User: The target is DNA-directed RNA polymerase subunit Rpo7 from Saccharolobus solfataricus: MYKLIKARSIVRIPPNEFGKPLNEIALNELRQQYQEKILKDLGLVLAILNVKTSEEGILVFGDGATYHEVEFDMITYVPVVQEVVEGEVLQVDNYGIFVNLGPMDGLVHISQITDDTLKYDNVRGIIFGEKSKKVIQKGDKVRARVISVASTVTGRLPRIALTMRQPYLGKLEWITQTKK

The starting minibinder is: DVVLFRVEISQSKPSKPFRVGKLFFAVEPTTVVVDFMRRKGKIITMRLRVTDEDGNVQIVDIVFNVNADSDDDQ

Predicted structure:
Amino acid sequence: MYKLIKARSIVRIPPNEFGKPLNEIALNELRQQYQEKILKDLGLVLAILNVKTSEEGILVFGDGATYHEVEFDMITYVPVVQEVVEGEVLQVDNYGIFVNLGPMDGLVHISQITDDTLKYDNVRGIIFGEKSKKVIQKGDKVRARVISVASTVTGRLPRIALTMRQPYLGKLEWITQTKK
Amino acid sequence: DVVLFRVEISQSKPSKPFRVGKLFFAVEPTTVVVDFMRRKGKIITMRLRVTDEDGNVQIVDIVFNVNADSDDDQ
């Protein structure tokens, strides 16, 4: 899920940046500090917006830089268990499919794709059901539910486990075929 | 690799202000719609439509790299 965060912090403005507009300096410093990073309880920071930097700065002895209060917005992404997400198949392997959810990727294990018996064709790079004749391949649009989120490495993107074995989930083509 | 998404809708609930390290923040009640997303290698381009609780709409264009490194544990 995406969140809008209103935030307040302090930014360090180094001496080699002096003379530039404060908000431009602060935006660049905030991007370096937060953007594309996973913050505890906030998720993955996608954007820094609406930066308002205090004109009054504090000099710190021995640093030479100035420290300013800033107000700003962040847009973050956090995977949430039980959330329904839509994505595109990036990669098909014998154990399942990797799905691009946007800022993050998820895995649908082959047992979680359908209730059919599925097989992997490594020549075509597809997973198919012999009874259902359903096919899933790279580029397919899918709808899935997040069943677990695991942070395995500090600062790395979490492992997102997905299922398509619930009503109204699966390849969008399969779902729309049952639509009036 | 080029990936084009359909519109995705996310809704957030408000939070009371709280602190993480030097950051004071609150989650604002918003609806976020992904109007467009394209992934090319490690670079993602996104257009988000952010609607606040008052119905004001902000369009946000984002370009970022999916390769997040673990230098900072905050």

Advisor: All structures and outcomes here are computed, with none measured by experiment.

User: Round 1 is F25V/D69Q. Binder Phe25 rests on target Ile5, Ala7 and Leu42, while Asp69, in a binder loop, has no lasting contact. Would this variant be preferred over the start?

Advisor: Yes, it is predicted to bind far better and becomes the template for further swaps. Val25 keeps the same partners, Gln69 only grazes the target, and binder Phe18 and Val20 now reach target Leu42. Smaller and well suited to a strand, valine may let its neighbours close in, though neither swap is tested alone.

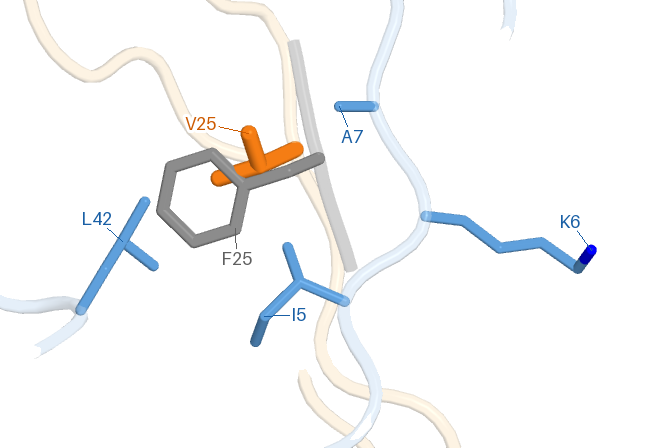
F25V beside target Ile5, Lys6, Ala7 and Leu42, with the old side chain gray, the new one orange and target residues blue. The close-ups each come from a single predicted structure, whose polar contacts are dashed; some don't hold up in repeat predictions, and the text doesn't count them.

User: Round 2 is N65H. The backbone of binder Asn65 hydrogen-bonds to target Glu36. Does the swap sacrifice binding strength?

Advisor: No, predicted strength is preserved, and the template stays. His65 keeps that bond and adds another to Glu36, but binder Ser10 lets go of target Met1 and Tyr2, possibly offsetting the gain.

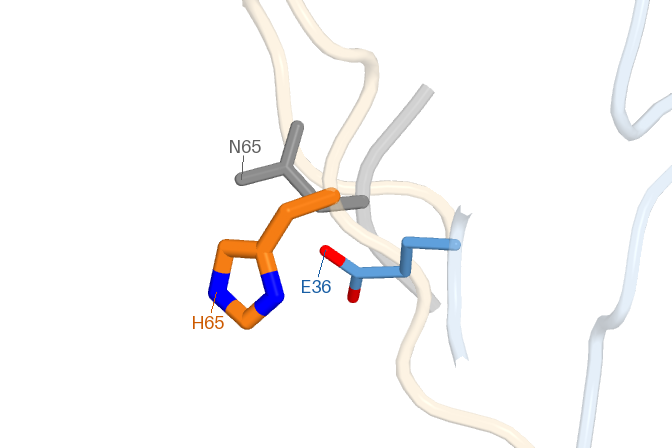
N65H beside target Glu36.

User: Round 3 is I9Y/F36I. Neither Ile9 nor Phe36, both in binder strands, steadily touches the target. Does this make a better or a worse binder?

Advisor: Neither; it is modelled as comparable and is not kept. Tyr9 just brushes target Met1 and Tyr2, and Ile36 finds no steady partner, which may be why little changes.

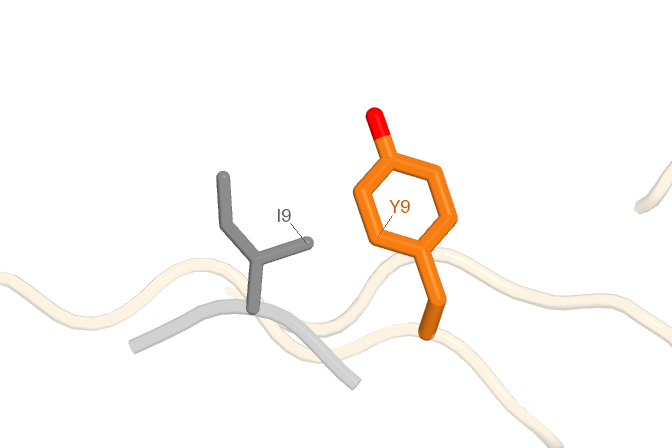
I9Y, with the old binder laid onto the new pose.

User: Round 4 is F24E/T30A. Binder Phe24 lies against target Arg8, their backbones hydrogen-bonded, and binder Thr30 touches target Leu4. How's binding affected?

Advisor: Positively, though the predicted gain is slight. This becomes the template. Glu24 keeps the backbone bond and adds a salt bridge to Arg8, while Ala30 still meets Leu4. Pairing opposite charges may help, but either swap could be responsible.

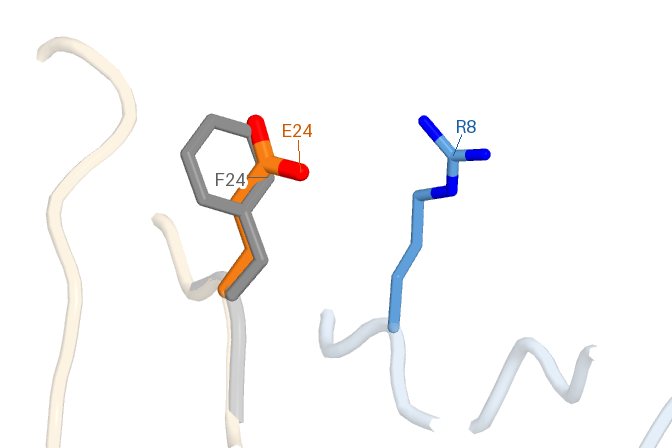
F24E beside target Arg8.

User: Round 5 is I9Y alone, at a binder position with no steady contact. Which binds more strongly, variant or template?

Advisor: Neither; they look equivalent in the predictions, so Ile9 stays. Tyr9 also finds no lasting partner, so its ring probably has little to contribute.

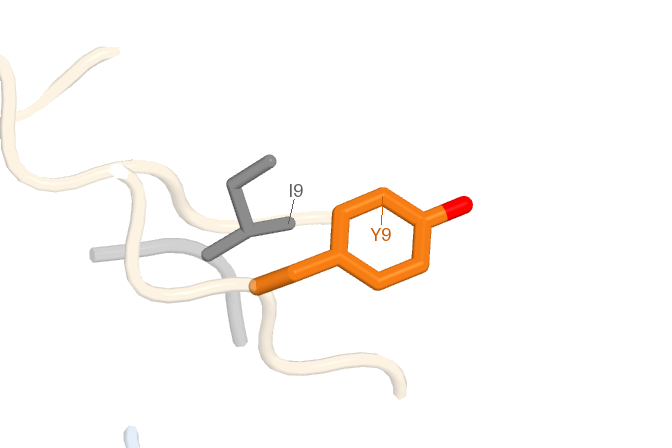
I9Y in close-up.

User: Round 6 is E24L/Q69T. Binder Glu24 has its backbone bond and salt bridge to target Arg8, and binder Gln69 grazes target Glu36. Would this variant be preferred?

Advisor: No; neither is predicted to bind better, and the template stands. Leu24 keeps only the backbone bond, while Thr69 meets target Leu157. Either the salt bridge matters little or new contacts make up for it.

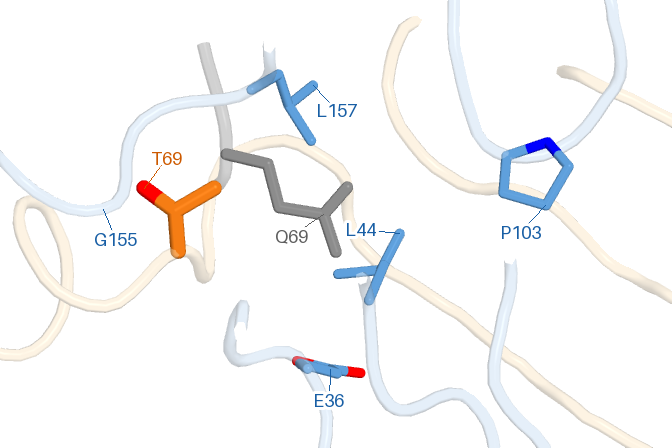
Q69T with target Glu36, Leu44, Pro103, Gly155 and Leu157.

User: Round 7 is E28L/I62V. Binder Glu28, in a loop, touches target Leu4 and Lys6 and pairs backbones with Leu4. Binder Ile62 sits on target Leu46 and Ala47. Is strength sacrificed?

Advisor: No, computed strength holds, leaving the template as it is. Leu28 keeps the same contacts, suggesting that the backbone matters more here than charge. The shorter Val62 retains Leu46 and gives up Ala47.

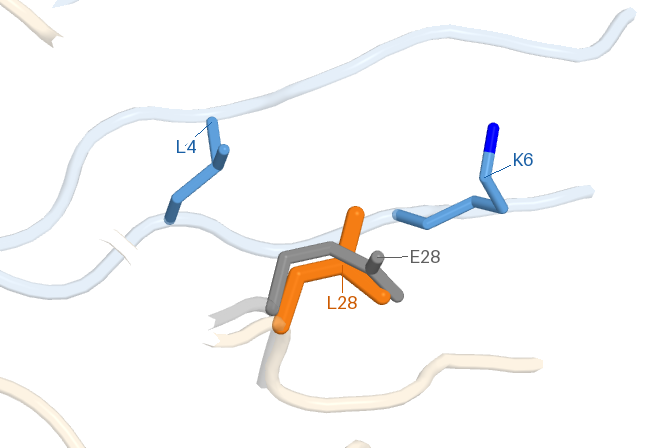
E28L beside target Leu4 and Lys6.

User: Round 8 is L4Y/S10F, in the binder's first strand. Its Leu4 skims target Glu88 and Lys141, and its Ser10 touches target Met1 and Tyr2, hydrogen-bonding to the latter's backbone. Is the result a better or a worse binder?

Advisor: Neither; predicted binding stays comparable, and the swaps are dropped. Tyr4 settles against Lys141. Phe10 keeps both neighbours but has no hydroxyl for the hydrogen bond, so added surface may balance the lost bond.

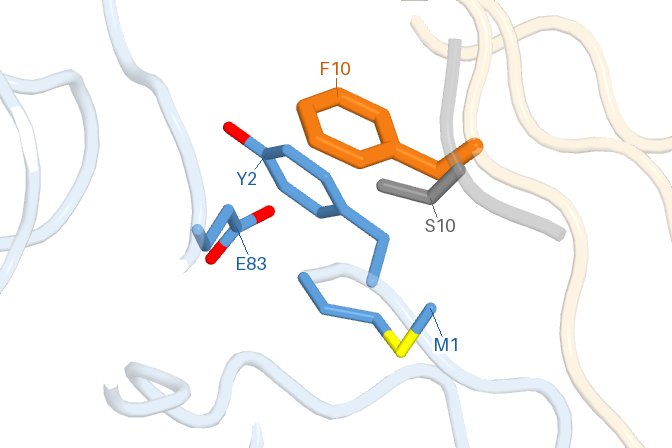
S10F with target Met1, Tyr2 and Glu83.

User: Round 9 is E24P, again replacing the binder glutamate that pairs with target Arg8 by backbone and charge. How's binding affected?

Advisor: Negatively, by a slight predicted margin, so Glu24 stays. Pro24 keeps a backbone bond but loses the salt bridge. Leucine lost that too, with no net cost in its paired swap, so the likelier problem is proline's rigid ring and missing amide hydrogen, which suit strands poorly.

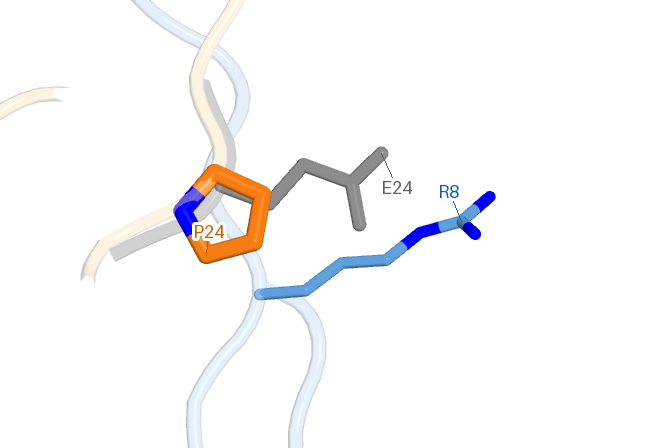
E24P beside target Arg8.

User: Round 10 is S10V/F64H. Binder Ser10 touches target Met1 and bonds to Tyr2, while binder Phe64 lies on target Glu36, Leu46 and Pro103. How does this rank against the template?

Advisor: They are predicted to be equivalent, and the template remains. Val10 keeps only its packing against Tyr2. His64 touches target Leu44 and Pro103 and hydrogen-bonds to Glu36 and the Pro103 backbone, so this partly polar patch seems able to accept a polar ring.

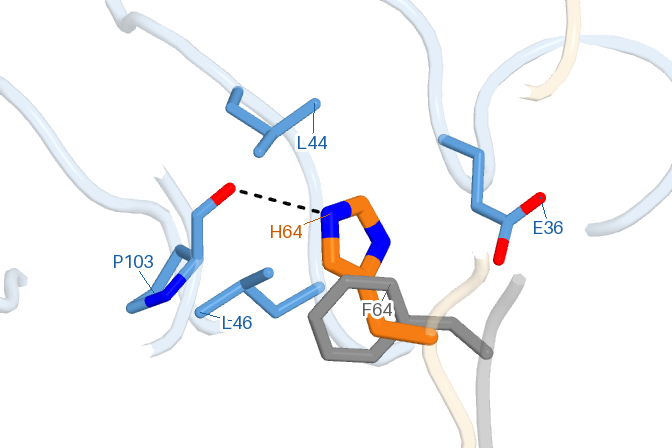
F64H among target Glu36, Leu44, Leu46 and Pro103.

User: Round 11 is L23M/Q58H. Binder Leu23 nestles against target Tyr34 and Phe72, and binder Gln58 hydrogen-bonds to target Asn50. Would this variant be preferred?

Advisor: No; expected binding is about the same, so it is set aside. The pose shifts and flexible Met23 also reaches target Met74, while His58 hardly meets Asn50. Extra hydrophobic contact may offset the lost bond.

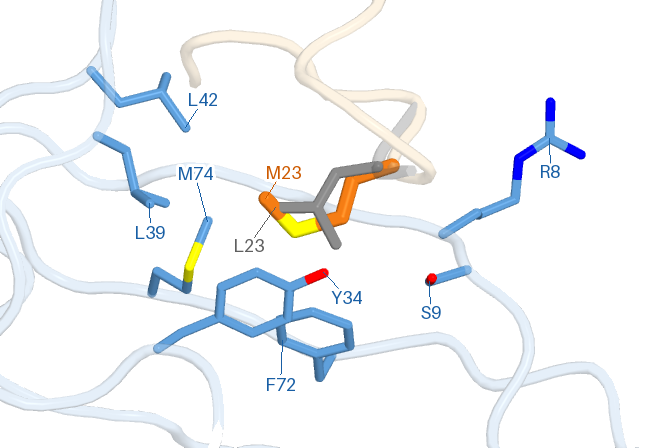
L23M with nearby target residues including Tyr34, Phe72 and Met74.

User: Round 12 is V27I. Binder Val27, in a strand, contacts target Lys3 and Ile5. Does this cost binding strength?

Advisor: No, modelled strength is preserved, and Val27 stays. Ile27 has the same partners, suggesting that either beta-branched side chain fits.

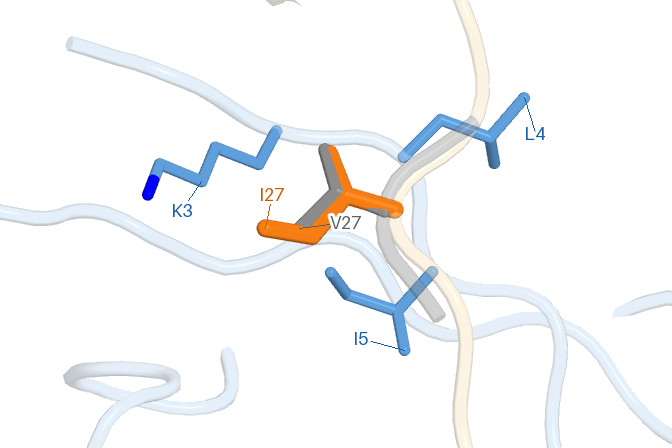
V27I beside target Lys3, Leu4 and Ile5.

User: Round 13 is R39F. Binder Arg39, in a strand, leans on target Leu90 and forms a salt bridge with Asp105. Does this make a better or a worse binder?

Advisor: A better binder by prediction, and the new template. Phe39 has no steady target contact, so its own contacts don't explain the gain. The pose shifts: binder Phe36 and Met46 reach target Gly102, and binder Arg38 forms a salt bridge with target Glu88. Removing Arg39 may free the binder to settle this way.

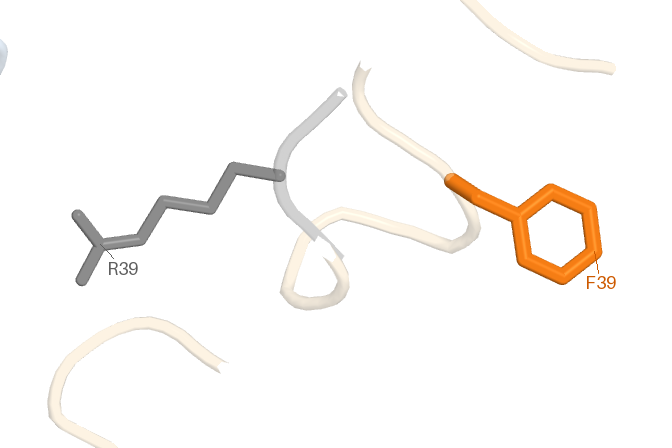
R39F, with the old binder overlaid on the new pose.

User: Round 14 is A26S/F64M. Binder Ala26 pairs backbones with target Lys6, and binder Phe64 now rests on target Gly102. How's binding affected?

Advisor: Negatively in the predictions, so the template holds. Ser26 keeps the backbone bond, and Met64 meets target Glu36, Leu44 and Leu46 instead. Binder Phe36 loses Gly102, and binder Arg38 loses its salt bridge. Those losses may explain the decline, but neither swap can be blamed alone.

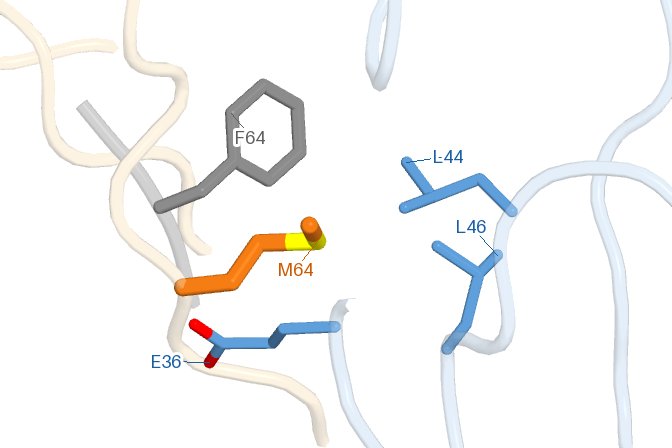
F64M near target Glu36, Leu44 and Leu46, with the old binder laid onto the new pose.

User: Round 15 is R6Q. Binder Arg6 lies against target Glu86 and hydrogen-bonds to the backbone of target Leu101. Which binds more strongly, variant or template?

Advisor: The template is predicted to bind more strongly and is kept. The shorter Gln6 bonds to the Glu86 backbone instead. The pose shifts, parting binder Phe36 and Met46 from target Gly102, and binder Arg38 from target Glu88. Arginine's reach probably helps hold that arrangement.

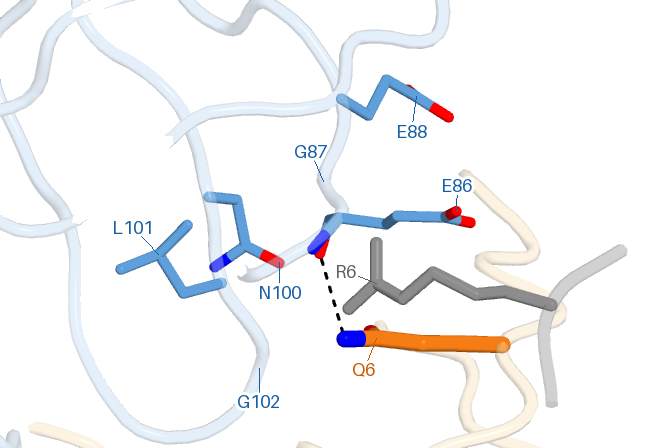
R6Q with nearby target residues including Glu86, Glu88, Leu101 and Gly102.

User: Which design is best overall?

Advisor: The one carrying F24E/F25V/T30A/R39F/D69Q, predicted to bind far better than the start: DVVLFRVEISQSKPSKPFRVGKLEVAVEPATVVVDFMRFKGKIITMRLRVTDEDGNVQIVDIVFNVNAQSDDDQ

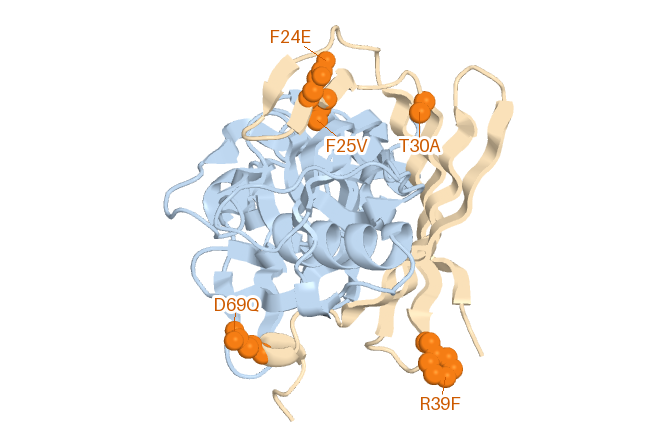
The whole final complex, with the target pale blue, the binder pale orange and side chains that differ from the start as orange spheres.

User: What does this target want from a binder?

Advisor: The predictions favor a binder strand whose positions 24, 26 and 28 pair backbones with target Arg8, Lys6 and Leu4. Around it they favor hydrophobic side chains: leucine or methionine at 23 against target Tyr34 and Phe72, valine or isoleucine at 27, and probably a compact valine at 25, joining binder Phe18 and Val20 on target Leu42. Binder Met46, Leu48 and Val60 extend that nonpolar face over target Tyr2 and Ile75.

They also favor phenylalanine over arginine at binder position 39, in a pose where the long Arg6 reaches target Leu101, Arg38 pairs with target Glu88, and Phe36 and Phe64 cover target Gly102. They disfavor glutamine at 6, A26S/F64M together and, slightly, proline at 24. Extra bulk at position 9 or an added hydrogen bond at 65 brings no predicted gain.